# Reading a helical binder against a loop-built site, one replacement at a time

The target is a plasmid stabilization protein from Alphaproteobacteria, possibly one domain of it. The binder is a 77-residue minibinder built from four helices.

Target sequence: MDWNRRAFFFAAPFSFSGANLARAKPKAHFLRISAMAFEPPPAGLRVGDEIEWINSDGFRHTATARNGDFDLDLMPGRRGRTVLHRPGAIDFYCRYHPSMRGRLDVRG
Starting design: MRIRRLFRKIFEYLAEPLKKKSAEEFKEILAENSMEILDKVLKDEEDRREVIKAMSNLEEFLKQVKLFEKYLKERNQ

A model of the two together, with the target as the first chain:
Amino acid sequence: MDWNRRAFFFAAPFSFSGANLARAKPKAHFLRISAMAFEPPPAGLRVGDEIEWINSDGFRHTATARNGDFDLDLMPGRRGRTVLHRPGAIDFYCRYHPSMRGRLDVRG
Amino acid sequence: MRIRRLFRKIFEYLAEPLKKKSAEEFKEILAENSMEILDKVLKDEEDRREVIKAMSNLEEFLKQVKLFEKYLKERNQ
Repeated sequence: MDWNRRAFFFAAPFSFSGANLARAKPKAHFLRISAMAFEPPPAGLRVGDEIEWINSDGFRHTATARNGDFDLDLMPGRRGRTVLHRPGAIDFYCRYHPSMRGRLDVRG
Repeated sequence: MRIRRLFRKIFEYLAEPLKKKSAEEFKEILAENSMEILDKVLKDEEDRREVIKAMSNLEEFLKQVKLFEKYLKERNQ
């Protein structure tokens, strides 16, 4: 659901004067695994950003992208990092607990 | 305490070959094979559920590993 997709306030004459297409600095985000679940992914993911995945329970988990972009294998207490290389939705899951899944929404 | 006793039963099962194992090795073995080990060692479904709940919190799980390590040191001097 995108609250800001609507073009309201009736297009100003200078809609695209090139203002404010600032290049975003890559950001580091966190995604915690606990209680046999992936916590909700952070909002505002962009290509070039990094996600630090944190296994916060006593089970071995993976963070595995169905499209092959990443496969982190995390023992209890371990962390792993992924860099987001392409825009779009990325479905991911745990290989040891396939009902554990989630989706990253990555903007360009 | 009941949860400490359940984890002791699990970890003693893992130490049954009587080889030196560190607390880290017990943690790794259980983390990799938890469902199989729990089914083998704990016959009561409620006991298995209680241990699974405890393992779903890293701090609680590590506490039980540390308590077992202390128990082993005391047993072995």

The starting design lays helices 2, 3 and 4 against a patch made mostly of target loops. Three binder residues gather around the target's Phe59: Ser34 from helix 2, with Ile52 and Met55 from helix 3. At one edge, Glu28 packs against Met75, Ala31 sits on Pro76, and Glu32 forms a salt bridge with Arg60. On helix 4, Leu58 covers Ser56, Asp57 and Pro76, while Phe61 rests on Gly58. Backbone hydrogen bonds tie binder Ala31, Met55, Ser56 and Leu58 to target Arg60, Gly58, Ala35 and Ser56 respectively.

Structures and outcomes here are all computed, not measured: each verdict on binding is a prediction drawn from a modelled interface. Each variant is compared with the running best, and its replacements are kept only if it is predicted to bind better.

1. Is this binder a worse binder after Glu32Tyr than the starting design, our first running best, is? Result: Yes, it is predicted to bind worse, so Glu32 stays. This helix 2 residue pairs its negative charge with the target's positive Arg60. Tyrosine carries no charge to replace it, which may be the cost, but the model places the new side chain without confidence.

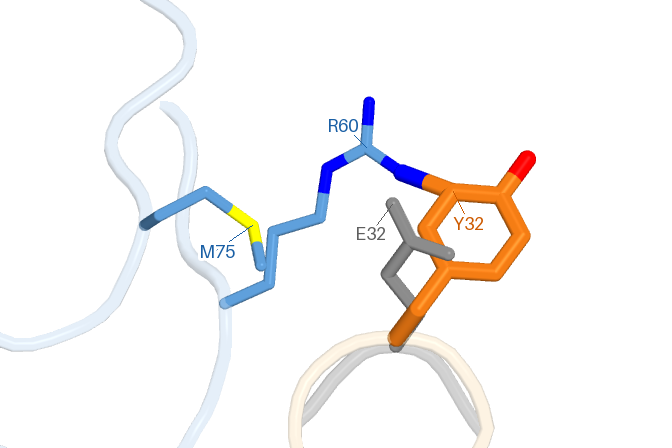
Close-up of Glu32Tyr near target Arg60 and Met75, with the old side chain in gray, the new one in orange and the target's residues in blue. Only one of the repeated predictions is pictured each time, with dashes for its possible hydrogen bonds; the discussion ignores those that don't recur across predictions.

2. How would you classify the effect of Ser34Gly on binding to the target: increased, decreased or unchanged? Result: Increased, by prediction, and Gly34 joins the running best. Ser34 sits on helix 2 against the target's Phe59. Glycine has no side chain, so only a marginal contact with that ring remains. The contacts show a loss and do not explain the gain; perhaps a small polar group was contributing little beside an aromatic ring.

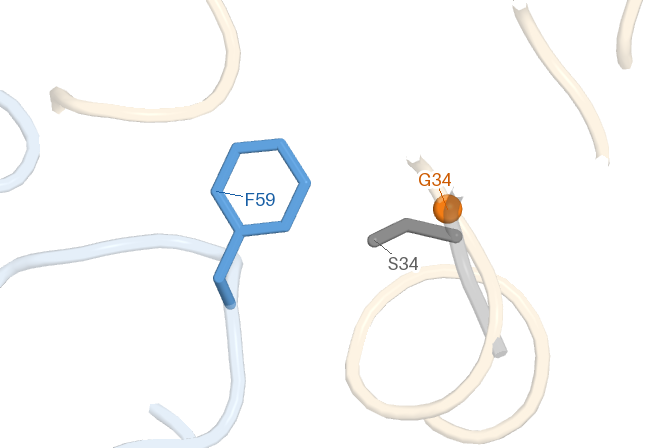
Close-up of Ser34Gly beside target Phe59.

3. Would Met35Pro/Ile52Glu/Phe61Arg tighten or loosen the grip on the target? Result: Loosen it, and by a wide margin in the prediction; the running best stands. Met35 on helix 2 and Ile52 on helix 3 both pack on the target's Phe59, and Phe61 on helix 4 packs on Gly58. The variant puts a helix-disfavoring proline and two charged side chains in their places, a likely poor match for an oily surface. None of the three is confidently placed, and the trial cannot divide the blame.

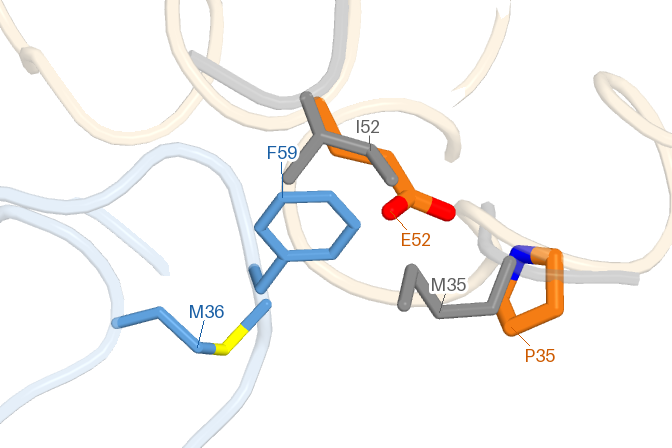
Close-up of Met35Pro and Ile52Glu near target Met36 and Phe59, with the variant laid onto the earlier design's pose.

4. Does the Leu58Tyr variant lose affinity for the target? Result: Yes, some affinity is predicted to be lost, and leucine stays. Leu58, at the start of helix 4, packs on target Ser56, Asp57 and Pro76 and shares a backbone hydrogen bond with Ser56. Tyrosine reaches Pro76 and Gly77 instead, and that hydrogen bond disappears, as does the one between binder Ser56 and target Ala35. The larger ring probably does not fit where leucine did.

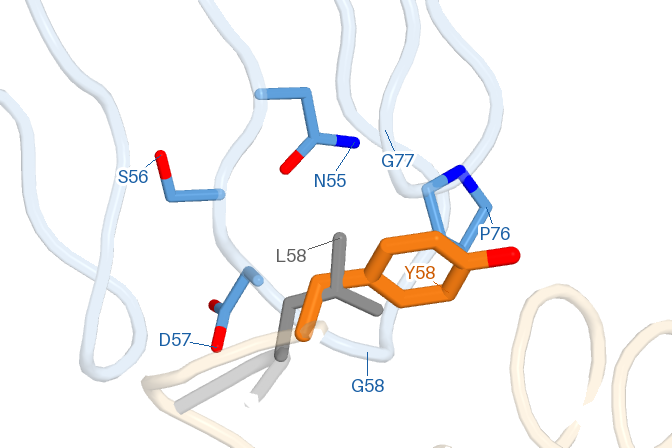
Close-up of Leu58Tyr near target Asn55, Ser56, Asp57, Gly58, Pro76 and Gly77.

5. Should Glu32Arg/Met35Tyr/Ile52Phe be considered a gain-of-binding variant? Result: No, it is predicted to lose a great deal of binding, and none of it is kept. In the running best, Glu32 bridges to target Arg60 and also touches Met75, while Met35 and Ile52 pack on Phe59. Arginine at 32 would set positive charge near positive charge, a plausible source of trouble. All three new side chains lack a confident placement, though, so their shares remain unknown.

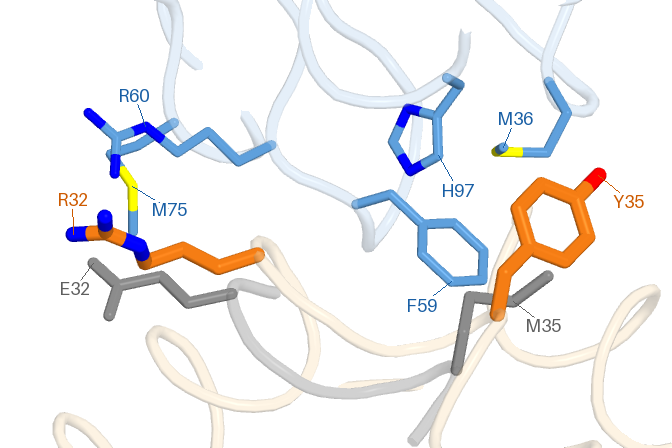
Close-up of Glu32Arg and Met35Tyr near target Met36, Phe59, Arg60, Met75 and His97.

6. Up, down or flat: how does the Leu58Phe variant affect binding? Result: Down, by prediction, so Leu58 remains. Phenylalanine keeps the backbone hydrogen bond to target Ser56 and the packing on Pro76, but gives up the side-chain contacts with Ser56 and Asp57. Binder Glu28 and Glu32 also come away from Met75. As with tyrosine, a flat ring seems a poorer fit here than leucine's compact branched shape.

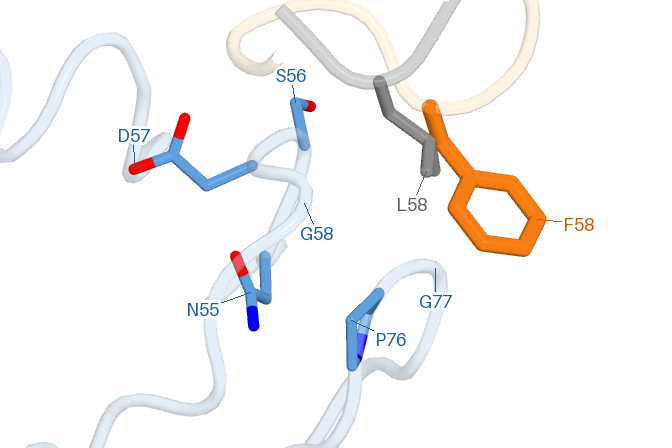
Close-up of Leu58Phe near target Asn55, Ser56, Asp57, Gly58, Pro76 and Gly77.

7. Is this binder a worse binder after Lys20Val than the running best is? Result: No, it is predicted to bind far better, and Val20 is carried forward alongside Gly34. Position 20 lies in a loop and has no steady contact with the target before or after the change. Elsewhere, binder Ser56 now packs on target Phe59, and Phe61 reaches Pro76. Any benefit must be indirect, and these two small additions hardly account for its size.

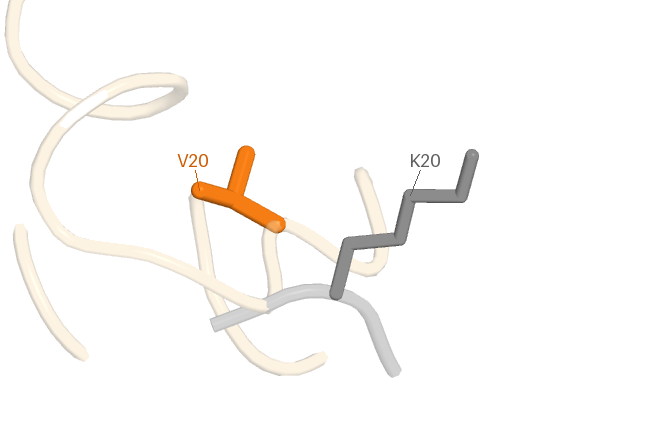
Close-up of Lys20Val, with the earlier binder laid onto the new pose and no target residue close enough to be drawn.

8. What is the effect of Glu28Asp/Ser56Gly/Tyr71Phe on binding to the target: increased, decreased or unchanged? Result: Unchanged, or close to it, in the prediction, so the running best keeps its own residues. Asp28, on helix 2, still packs on target Met75. Gly56, on helix 3, loses the side-chain contacts with Ala35 and Phe59 but keeps the backbone hydrogen bond to Ala35. Position 71, on helix 4, is away from the target. The surviving contacts may be enough, though offsetting effects within the trio cannot be excluded.

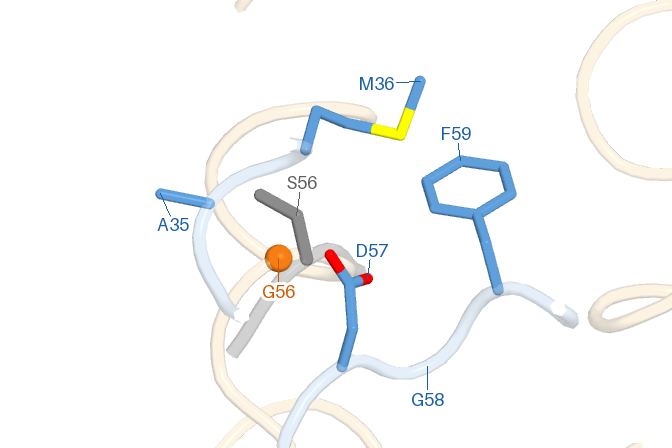
Close-up of Ser56Gly near target Ala35, Met36, Asp57, Gly58 and Phe59.

9. Would Glu32Tyr, now tried on the improved background, tighten or loosen the grip on the target? Result: Loosen it, with a large predicted drop; Glu32 stays. This time the tyrosine is placed, and it packs on both Arg60 and Met75 of the target. What it lacks is the salt bridge to Arg60, so contact with the arginine does not seem to make up for the lost charge pairing.

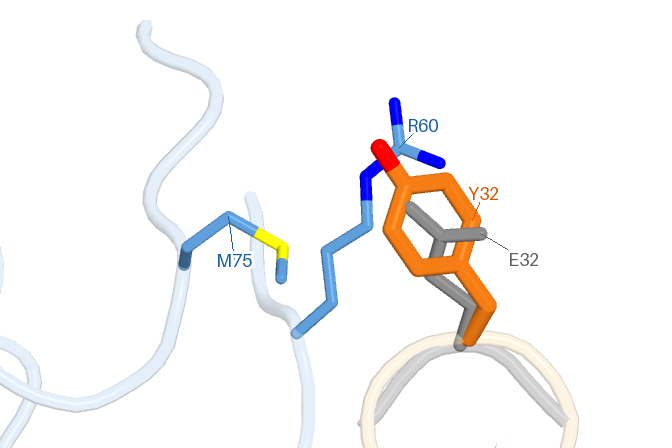
Close-up of Glu32Tyr near target Arg60 and Met75.

10. Does the Leu58Arg variant lose affinity for the target? Result: Yes, a loss is predicted, and leucine is retained. Arg58 has no steady contact with the target, where Leu58 had covered Ser56, Asp57, Pro76 and Gly77. Binder Ile52 picks up Ala35 and Met36, but Glu28, Ala31 and Glu32 all let go of Met75. A long charged side chain is probably ill suited to leucine's snug position.

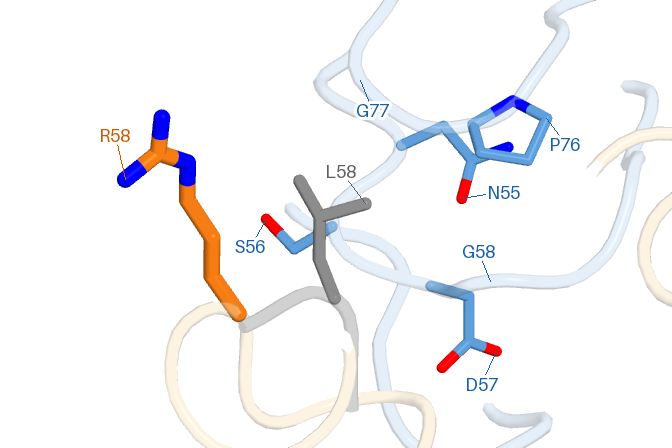
Close-up of Leu58Arg near target Asn55, Ser56, Asp57, Gly58, Pro76 and Gly77.

11. Should Ala31Tyr/Glu32Asp/Met35Val be considered a gain-of-binding variant? Result: No, binding is predicted to fall sharply, and the running best is unchanged. All three positions lie on helix 2. Ala31 nestles against target Phe59, Met75 and Pro76, Glu32 holds Arg60, and Met35 packs on Phe59. Tyrosine is much bulkier than alanine, and may crowd that close approach. With no confident placement for any of the three, the trial cannot say which matters most.

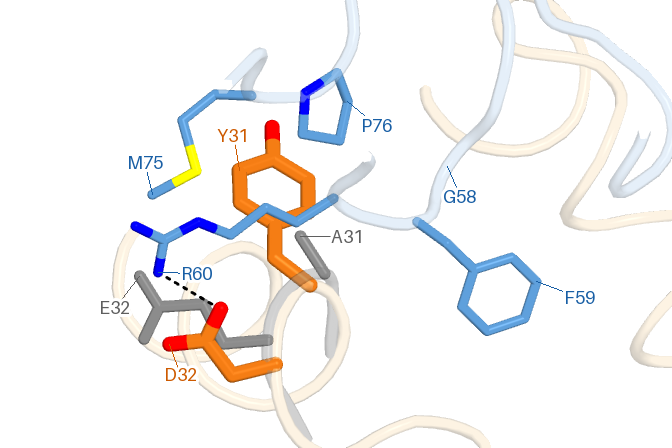
Close-up of Ala31Tyr and Glu32Asp near target Gly58, Phe59, Arg60, Met75 and Pro76.

12. Up, down or flat: how does the Ala15Leu variant affect binding? Result: Flat, by prediction, and the replacement is not kept. Position 15 is on helix 1, with no steady target contact as either residue. A larger oily side chain there changes nothing at the interface itself, which fits the result.

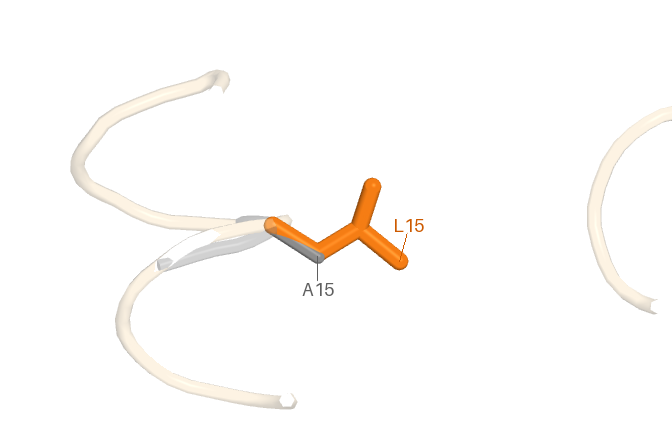
Close-up of Ala15Leu, with no target residue close enough to be drawn.

13. Is this binder a worse binder after Phe61Pro than the running best is? Result: Yes, it is predicted to bind far worse, so Phe61 stays. On helix 4, the phenylalanine packs on target Gly58 and Pro76; proline keeps only a faint touch on Gly58. Binder Met35 also leaves Phe59 for His97. Losing an aromatic side chain and putting a helix-disfavoring residue in a helix are both likely costs.

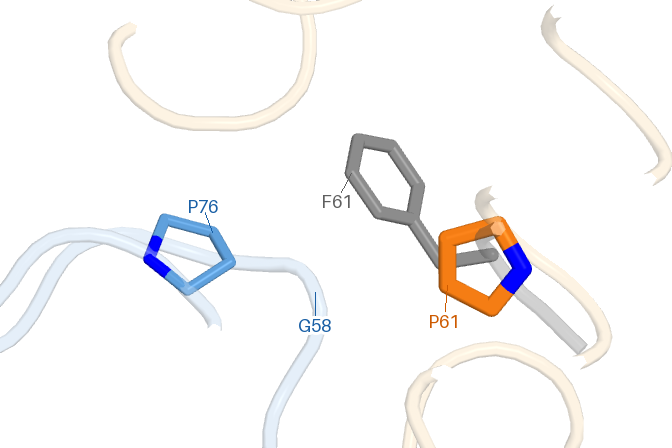
Close-up of Phe61Pro near target Gly58 and Pro76.

14. Is the effect of Leu58Met on binding to the target best classed as increased, decreased or unchanged? Result: Decreased, by prediction; Leu58 holds its place. Methionine is oily and similar in size, yet it only grazes Ser56, Asp57 and Gly58, and the backbone hydrogen bond to Ser56 is gone. Oiliness alone therefore seems insufficient, and leucine's branched shape may matter too.

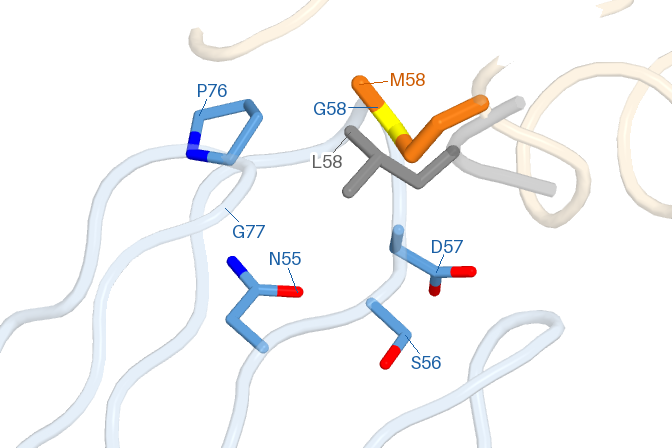
Close-up of Leu58Met near target Asn55, Ser56, Asp57, Gly58, Pro76 and Gly77.

15. Would Pro17Thr/Lys40Glu/Lys66Gly tighten or loosen the grip on the target? Result: Neither, likely; predicted binding is about the same, and the running best is kept. Position 17 is in a loop, 40 on helix 2 and 66 on helix 4, and none has a steady target contact before or after. That agrees with the flat outcome, although small opposing effects could be hidden in the group.

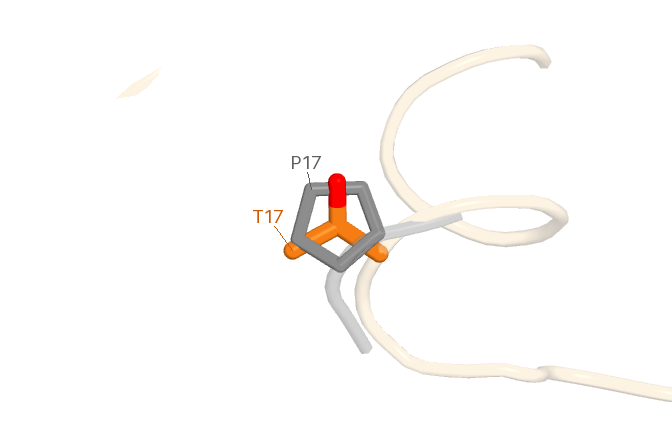
Close-up of Pro17Thr, with no target residue close enough to be drawn.

16. Does the Ala31Ile variant lose affinity for the target? Result: Yes, a large loss is predicted, and alanine stays. Here position 31 changes alone. Ala31 packs on target Phe59, Met75 and Pro76 and shares a backbone hydrogen bond with Arg60. Isoleucine is just as oily but larger, so crowding is the likeliest reason, though its pose is uncertain.

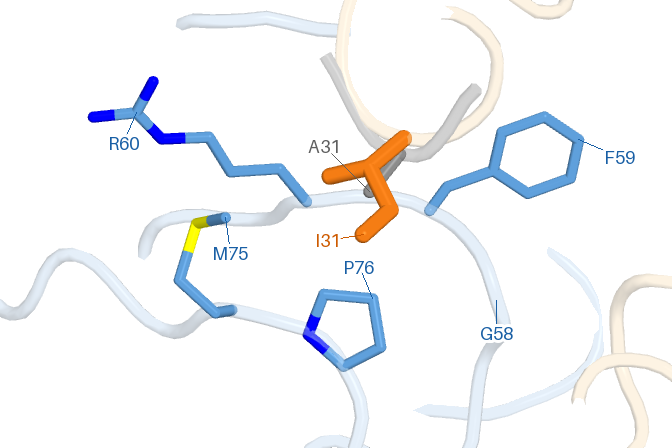
Close-up of Ala31Ile near target Gly58, Phe59, Arg60, Met75 and Pro76.

17. Should Glu32Gln be considered a gain-of-binding variant? Result: No, binding is predicted to be neutral, and Glu32 is kept. Glutamine has nearly glutamate's shape without its charge. It replaces the salt bridge to target Arg60 with a hydrogen bond and still packs on Met75. A polar link to the arginine may thus serve about as well as a full charge pair.

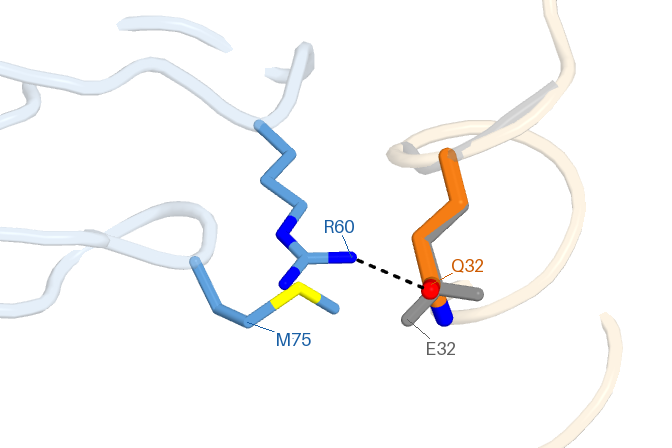
Close-up of Glu32Gln near target Arg60 and Met75.

18. Up, down or flat: how does the Leu58Trp variant affect binding? Result: Down, by prediction, so leucine remains. Despite its size, tryptophan only skims Pro76, and the backbone hydrogen bond to target Ser56 is lost. Binder Glu28, Ala31 and Glu32 again part from Met75. The bulky ring system is probably too large for leucine's place.

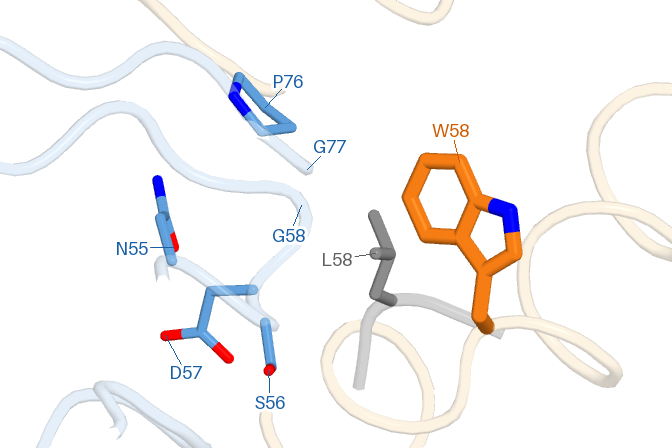
Close-up of Leu58Trp near target Asn55, Ser56, Asp57, Gly58, Pro76 and Gly77.

19. Is this binder a worse binder after Glu32Tyr/Leu42Phe/Ser56Gly than the running best is? Result: No, it is predicted to bind better, and all three replacements are carried forward. Tyr32 gives up the salt bridge but packs on target Arg60 and Met75. Gly56 now makes backbone hydrogen bonds to target Ser34 and Asp57, and binder Ile52 gains Ala35 and Met36. Phe42, in a loop, touches nothing on the target. Glu32Tyr alone was predicted to be harmful, so its partners seem to change its effect, but no trial shows which one does.

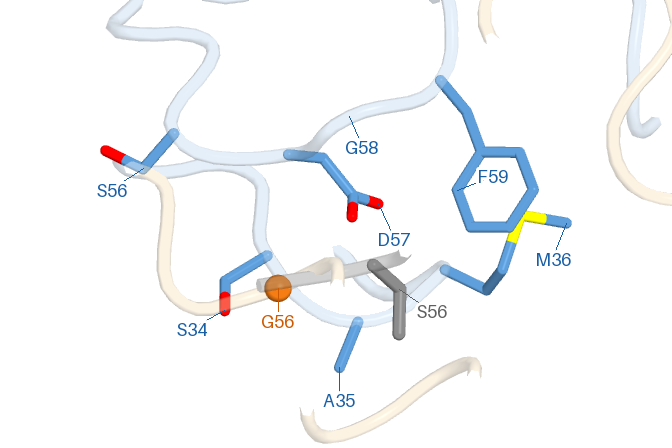
Close-up of Ser56Gly near target Ser34, Ala35, Met36, Ser56, Asp57, Gly58 and Phe59.

The last variant is the overall best, predicted to bind far better than the starting design. It carries Lys20Val, Glu32Tyr, Ser34Gly, Leu42Phe and Ser56Gly.

Final design: MRIRRLFRKIFEYLAEPLKVKSAEEFKEILAYNGMEILDKVFKDEEDRREVIKAMGNLEEFLKQVKLFEKYLKERNQ

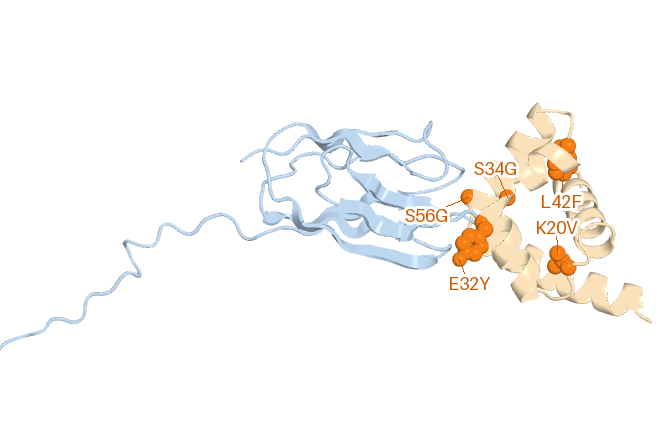
The whole final complex, with the target in pale blue, the binder in pale orange and the side chains that differ from the start as orange spheres.

What does this target want from a binder? The predictions favor an oily cluster around the target's Phe59, supplied by Met35, Ile52 and Met55, with Phe61 alongside on Gly58. Proline at 61 is predicted to be very costly. Changes at 35 and 52 came only in groups that did badly, so keeping those residues is prudent rather than proven.

Position 31 calls for a small side chain: isoleucine alone fares far worse, and tyrosine does too in company. Position 58 favors leucine over every alternative tried, whether aromatic, charged or the similarly oily methionine.

Position 32 depends on its surroundings. Facing Arg60, glutamate and glutamine are predicted to do equally well, while tyrosine pays off only together with Leu42Phe and Ser56Gly. Arginine and aspartate appeared only in losing groups. At 34 glycine is favored, and at 56 it is tolerated or better, though always tested with other changes.

Finally, positions away from the interface are often neutral, but not always. Lys20Val brought a large predicted gain without touching the target, a reminder that contacts alone do not tell the whole story.